The surface that the binder covers on its target, a DUF2541 family protein from Vibrio, consists mostly of β-strands and the adjoining loop residues. An exposed strand offers backbone hydrogen bonds to a partner strand, while the side chains around it determine what can lie alongside. The partner here is a minibinder of 82 residues. All structures and outcomes described below are computed from a structural model, and although plausible, none has been measured.

Target sequence: MDCLRKLSFILVLIAAPSLRAADYVAELQLNVVNVFSGDVIIGLRESKLIKKDKHTRVLLVSESSVANNIADLHYTIIEQSNSEPLNSNQLQLPSMSTYVGSEAGVEVEGLVSYRVVVRAAR

Starting binder sequence: SEIEEVKEAAKEAILHFTGIEADSVEVVQETDDTFKPTFEKDGYKAEEKIFVDENGNIIVQEFKFYDPNGNLLLRVFPHAVN

A model of the two together, with the target as the first chain:
Amino acid sequence: MDCLRKLSFILVLIAAPSLRAADYVAELQLNVVNVFSGDVIIGLRESKLIKKDKHTRVLLVSESSVANNIADLHYTIIEQSNSEPLNSNQLQLPSMSTYVGSEAGVEVEGLVSYRVVVRAAR
Amino acid sequence: SEIEEVKEAAKEAILHFTGIEADSVEVVQETDDTFKPTFEKDGYKAEEKIFVDENGNIIVQEFKFYDPNGNLLLRVFPHAVN
Repeated sequence: MDCLRKLSFILVLIAAPSLRAADYVAELQLNVVNVFSGDVIIGLRESKLIKKDKHTRVLLVSESSVANNIADLHYTIIEQSNSEPLNSNQLQLPSMSTYVGSEAGVEVEGLVSYRVVVRAAR
Repeated sequence: SEIEEVKEAAKEAILHFTGIEADSVEVVQETDDTFKPTFEKDGYKAEEKIFVDENGNIIVQEFKFYDPNGNLLLRVFPHAVN
């Protein structure tokens, strides 16, 4: 039924000239207990390698958006084995909305915290 | 009304962050544009600060969730005010 319609939908979205996903970045101060602590700059729709050691790697995945000067923030932490990437653990962080340019944060006791500011890319 | 919109936003935040469906929340208006919803169920407590901007957008400035012993389990602050 709808594979061609879905593909056409995707192509139209990709070709939409008003969509500029790279117009914003998120500046995070991120702490995931026993996994990662540091500053990260990430685009709204980006998967970023934030840590890698001998056996494992850590990805931060952003599936966020901005509309009407409000950022809707969705982050997932993925910790993977370097040799067996399907052997992974995922932590989906609490999502939230905040104004562009305003500092926001989440603190989950014993698990994760972050502070974030979303800014227009220069 | 603005108070009713704030109550619904507060219930939505509680559902979003805790999974609890709040039947009602108590709301105190602290300033012309800020509100403090509170909710309690089975000893668990939520406290919020809600800001309504000049365009009518509702932002949960702070969401705190406590267990029955008073330990803070979760804090979210999506808007920092100096």

In the starting design, the binder's fifth strand pairs with the target, with backbone hydrogen bonds from L73, R75 and F77 to target E109, E107 and G105, respectively. Binder V76 rests on target V106, and binder P78 on target A104. From the binder's first helix, H16 hydrogen-bonds to target S95 and F17 lies against target P94. Each variant is made from, and compared with, the best design so far, called the template.

The swap R75Y is computed to be unfavorable. In the template, R75 forms a salt bridge with target E107, although it also lies near the like charge of target R115. Tyrosine cannot supply that positive charge, and the variant has no reliably predicted pose, which suggests that the attraction to E107 outweighs the nearby repulsion.

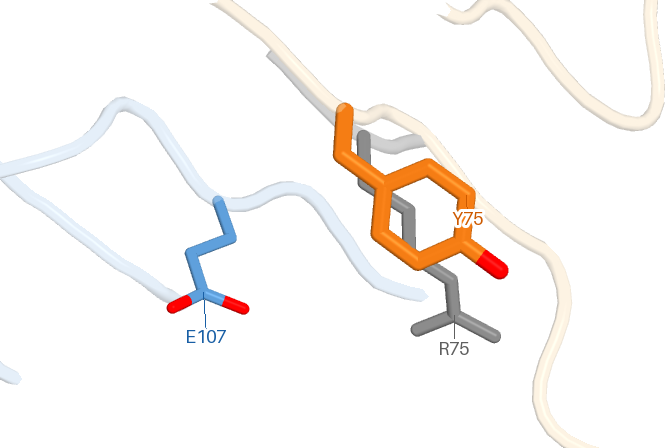
The R75Y swap beside target E107, with the old side chain in gray, the new one in orange and the target residue in blue. In every panel, a dashed line is a polar contact in that particular model; some don't hold up in repeat predictions, and the text doesn't count them.

With L72Y, the binder is predicted to bind far worse. L72 sits in the loop before the fifth strand and only grazes target E109, yet the tyrosine variant cannot be placed with confidence. So slight a contact does not explain so large a loss.

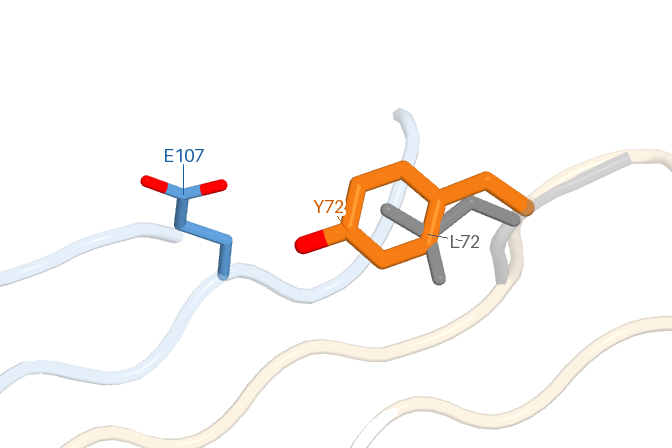
L72Y near target E107, with the variant laid onto the template's pose.

The pair F17I and L74G underperforms severely in silico. Binder F17 loses the ring that lies against target P94, and L74, which brushes target V106, E107 and V108, loses its side chain altogether. No dependable pose remains. Glycine may loosen the pairing strand, but its effect cannot be separated from that of the helix swap.

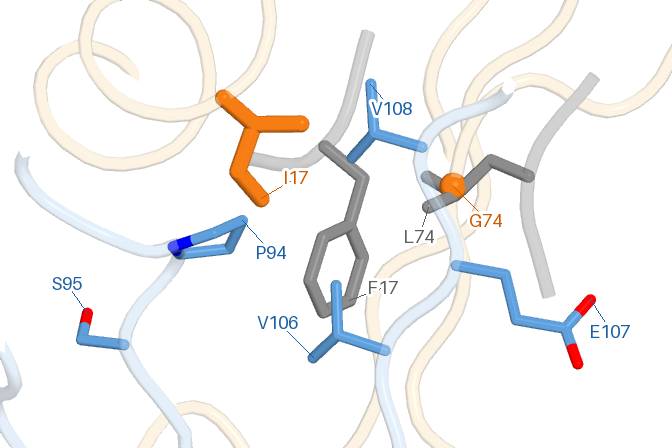
L74G and F17I with target P94, S95, V106, E107 and V108.

When L73P is combined with F77Y, the modelled interface deteriorates sharply, and the binder's placement becomes uncertain. Proline lacks an amide hydrogen and suits strands poorly, so it plausibly disrupts the pairing of position 73 with target E109. The tyrosine, which adds a hydroxyl to a ring lying against target A104, G105 and R115, may also contribute.

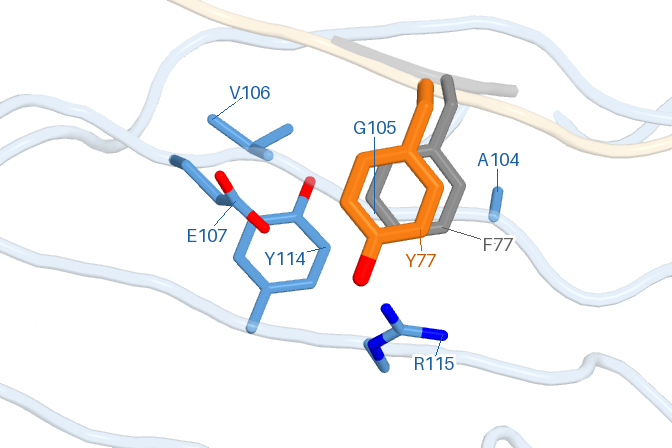
F77Y laid onto the template's pose, among target A104 to E107, Y114 and R115.

Together, L72V and R75H are computed to be strongly unfavorable. The loop leucine has little contact to lose, whereas histidine is shorter than arginine and mostly neutral, making it a poor salt-bridge partner for target E107. The lost charge may explain why no clear pose emerges, although position 72 is also sensitive on its own.

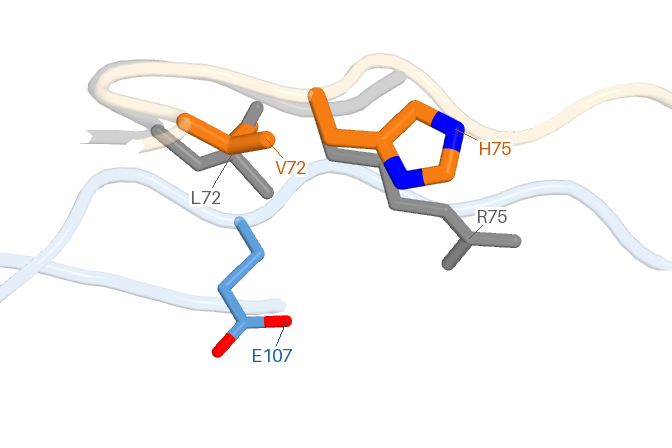
R75H and L72V with target E107.

The variant carrying L73M and F77T is predicted to bind worse. Both positions pair with the target backbone in the template, and neither can be located reliably afterwards. Threonine is probably too small to replace the ring over target A104, G105 and R115, but the share due to methionine is unknown.

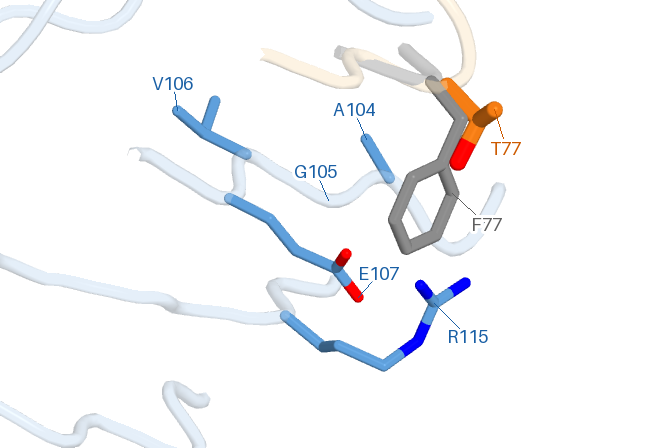
F77T with target A104 to E107 and R115.

A80V outperforms the template in silico. Near the end of the fifth strand, alanine makes no lasting contact, whereas valine forms a backbone hydrogen bond with target S97 and nestles against S97, T98 and Y99. Its β-branched side chain favors an extended backbone and adds nonpolar surface, which probably secures this end of the strand. Binder I59 gives up its packing against target Y99, evidently an affordable loss. A80V is carried forward in the new template.

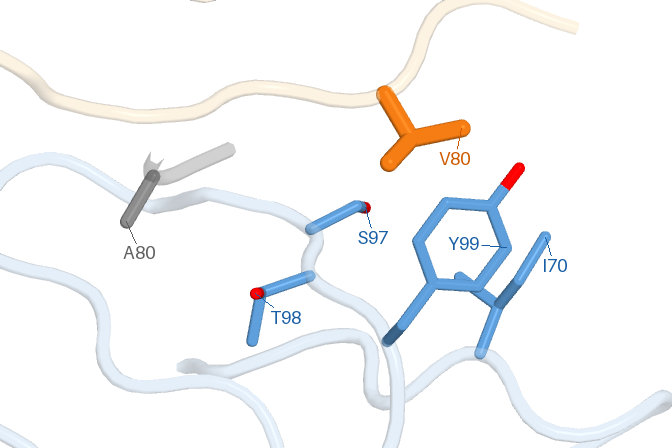
A80V with target I70, S97, T98 and Y99, the earlier binder laid onto the variant's pose.

Adding F77W and H79S is computed to be unfavorable. Tryptophan keeps the backbone bond to target G105 and the contact with R115, trading target E107 for E103 and A104. In the template, binder H79 lies against target M96 and S97 and hydrogen-bonds to the S97 backbone, but serine scarcely reaches S97. That loss is a likely, though not isolated, cause, and relief of the like-charge contact between binder R75 and target R115 does not compensate.

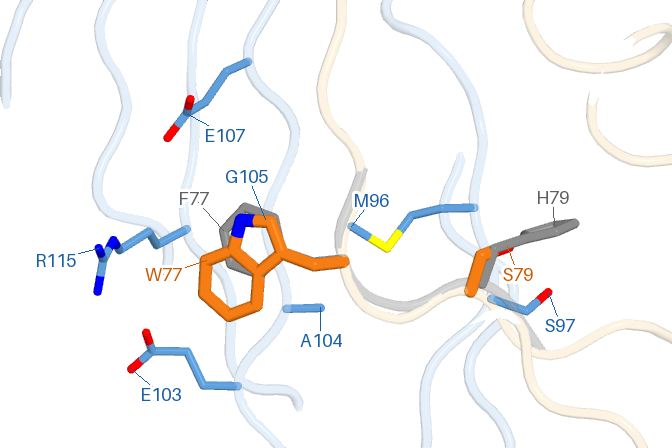
F77W and H79S with target M96, S97, E103, A104, G105, E107 and R115.

With V76K, the modelled interface deteriorates greatly. The template's valine fits against target M96 and V106, both hydrophobic. Lysine would bring a long, charged side chain into this patch, and the cost of burying it probably explains the absence of a credible pose.

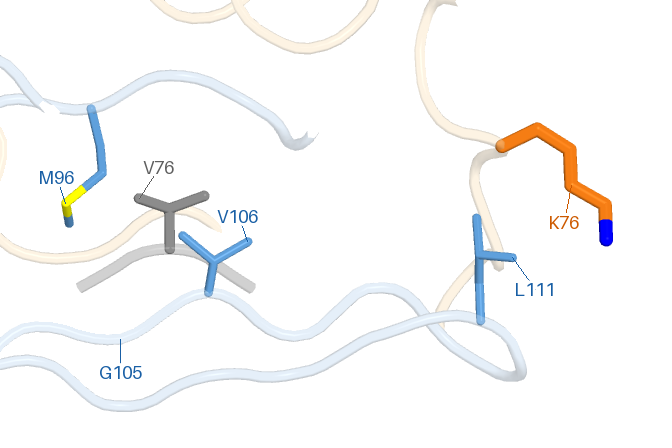
V76K laid onto the template's pose, with target M96, G105, V106 and L111.

R75N is predicted to bind much worse. Asparagine preserves the backbone hydrogen bond to target E107, but loses both the salt bridge and the like-charge contact with target R115. Since the backbone bond survives, this result points more directly than R75Y to the value of the charged side chain.

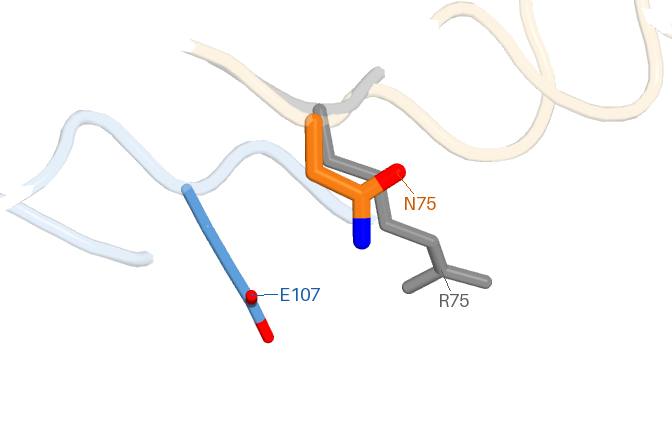
R75N with target E107.

The swap L73F is computed to be about neutral. Phenylalanine keeps the backbone bond to target E109 and adds a contact with target V108, without evident benefit. This position seems to contribute mainly through its backbone, and the template retains leucine.

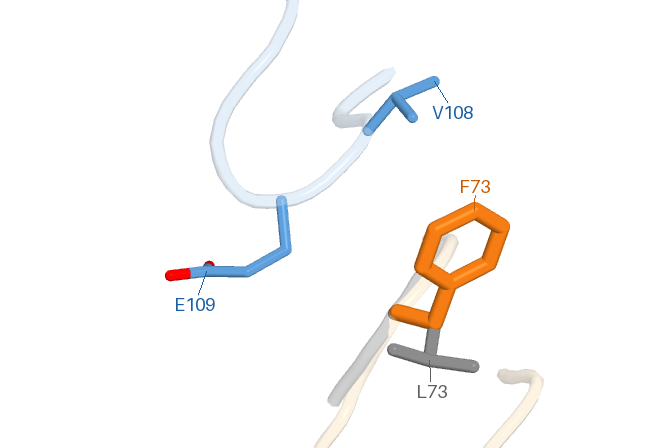
L73F with target V108 and E109.

A variant with L72H and R75H underperforms by a wide margin in silico. Position 72 remains at the fringe of target E109, and H75 keeps the backbone bond to target E107 but forms no salt bridge. The pattern resembles R75N, although a cost from the loop swap cannot be excluded.

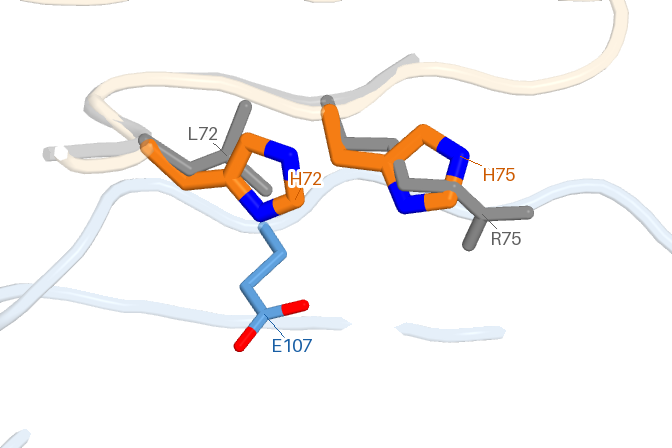
R75H and L72H with target E107.

P78F is computed to be highly unfavorable. The compact proline sits against target A104, whereas the phenylalanine variant has no trustworthy pose. A bulky ring may simply not fit where the binder's strand runs this close to the target.

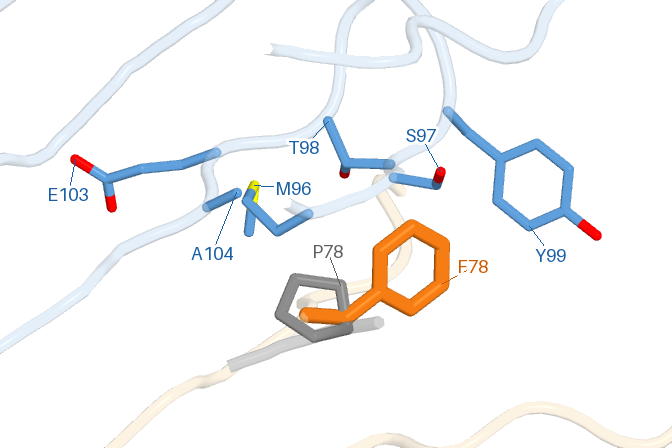
P78F laid onto the template's pose, with target M96 to Y99, E103 and A104.

Under I59W and V80T, the modelled interface deteriorates markedly, and the binder shifts. On the fourth strand, tryptophan presses against target Y99, which isoleucine only skims. T80 abandons valine's contacts with target S97, T98 and Y99 and bonds to the backbone of target E103 instead. Binder P78 moves from target A104 to a backbone bond with T98, and binder H79 leaves target M96 and S97 for Y99. Either the added bulk or the new hydroxyl could drive this rearrangement.

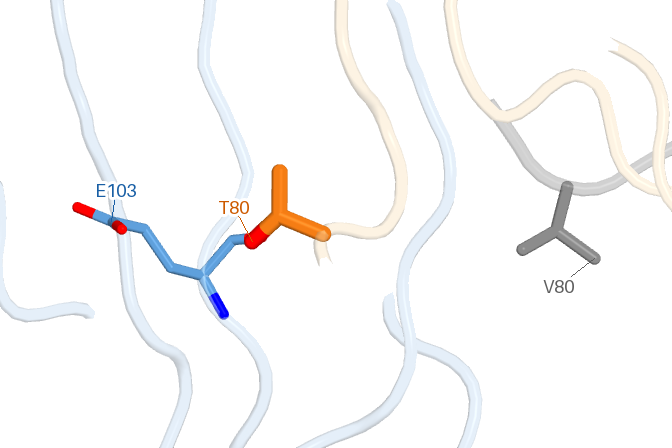
V80T with target E103, the earlier binder laid onto the variant's pose.

The F77I variant is predicted to bind far worse. In the template, F77 pairs with the backbone of target G105 and spreads over G105, E107 and R115, but with isoleucine the pose is unresolved. Hydrophobicity alone therefore seems insufficient. A flat ring can cover the space above a glycine in a way that a branched side chain probably cannot.

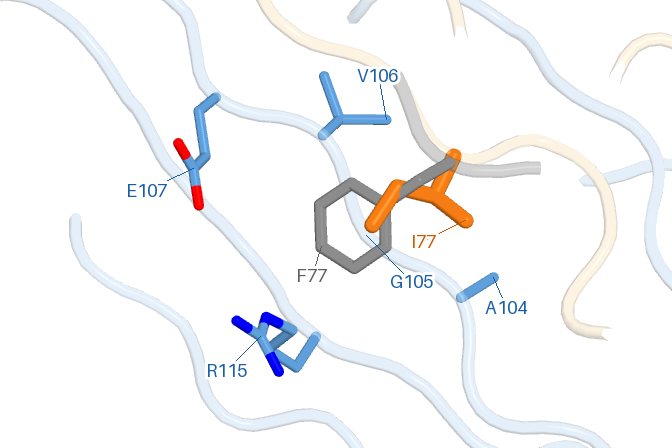
F77I laid onto the template's pose, with target A104 to E107 and R115.

With I59V and P78N, the modelled interface improves greatly. Asparagine retains the contact with target A104, makes a backbone hydrogen bond to target T98 and bonds through its side chain to the backbone of target E103. Unlike proline, it can donate hydrogen bonds from both backbone and side chain. V59, like isoleucine, hardly meets target Y99, but binder D53 and N57, on the third and fourth strands, now hydrogen-bond to that tyrosine. Binder F77 also gains contact with target E103, while V80 loses its packing against target S97. The direct gains suggest a major role for N78, although the smaller valine may make room around Y99, and neither swap is tested alone. Both enter the template.

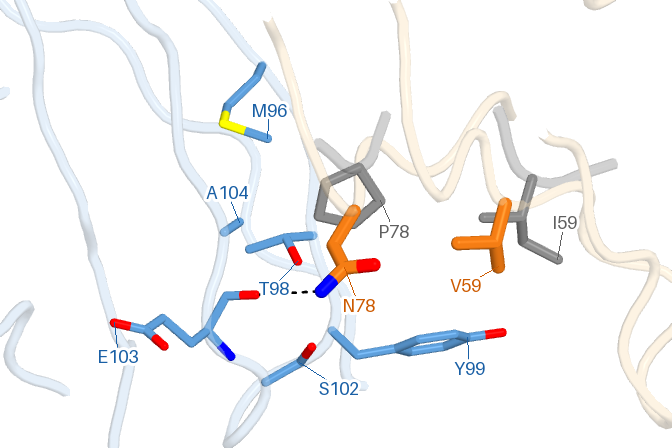
P78N and I59V with target M96, T98, Y99, S102, E103 and A104.

The combination of V76H and N78H underperforms heavily in silico. H76 touches target M96 as well as V106, and binder L74 gains contact with V106. H78 hydrogen-bonds to target T98 and lies against T98, Y99, S102 and A104, but lacks asparagine's bond to E103. The bonds from binder D53 and N57 to target Y99 disappear, as does the salt bridge from R75 to target E107. The larger side chains appear to add packing at the expense of more valuable polar contacts, though neither can be blamed alone.

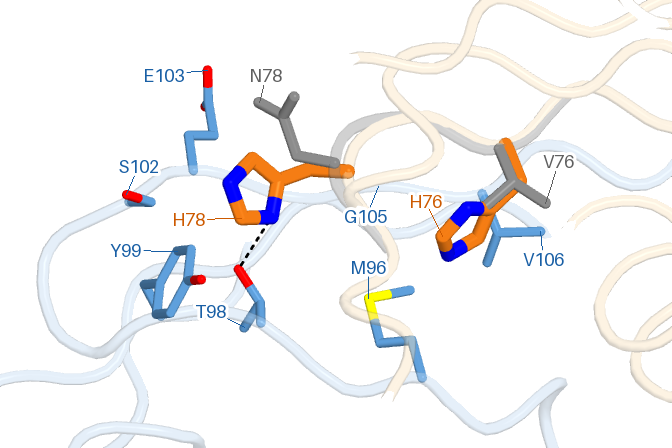
N78H and V76H with target M96, T98, Y99, S102, E103, G105 and V106.

The best design overall carries I59V, P78N and A80V. It is predicted to bind far better than the starting design, and its interface is modelled with confidence.

Final binder sequence: SEIEEVKEAAKEAILHFTGIEADSVEVVQETDDTFKPTFEKDGYKAEEKIFVDENGNIVVQEFKFYDPNGNLLLRVFNHVVN

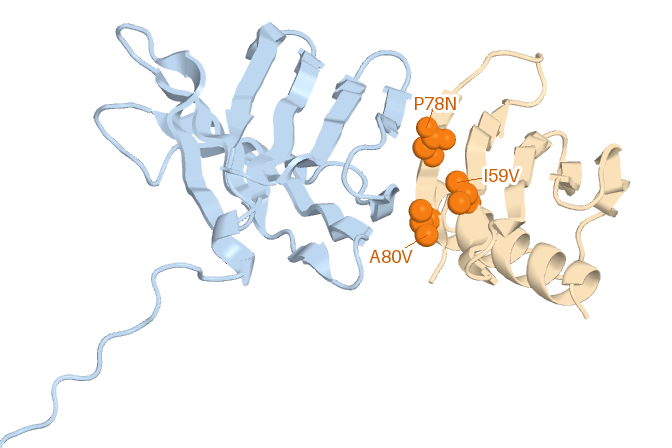
The whole final complex, with the target in pale blue, the binder in pale orange and the side chains that differ from the start as orange spheres.

Against this target, the predictions favor a binder strand that pairs through positions 73, 75 and 77 with target E109, E107 and G105, and continues through positions 78 and 80 to target T98 and S97. Along that strand they favor arginine at 75 for the salt bridge to target E107, a compact hydrophobic residue at 76 against target V106, and phenylalanine at 77 over target G105. Further on, they prefer a small hydrogen-bonding residue such as asparagine at 78, histidine at 79 beside target M96 and S97, and valine at 80. Position 73 accepts either leucine or phenylalanine. Outside the strand, the best model keeps binder H16 on target S95 and engages target Y99 through D53 and N57, with valine nearby at 59.

The predictions disfavor removing the charge at 75, introducing one at 76, replacing the ring at 77 with a branched side chain, and placing a bulky ring at 78. They also favor retaining L72, for reasons the contacts do not reveal. On the weaker evidence of paired swaps, proline at 73, glycine at 74, and tryptophan at 59 with threonine at 80 are best avoided. Additional packing brings no predicted gain in these variants when it displaces the salt bridge or the hydrogen bonds that hold the strand in register.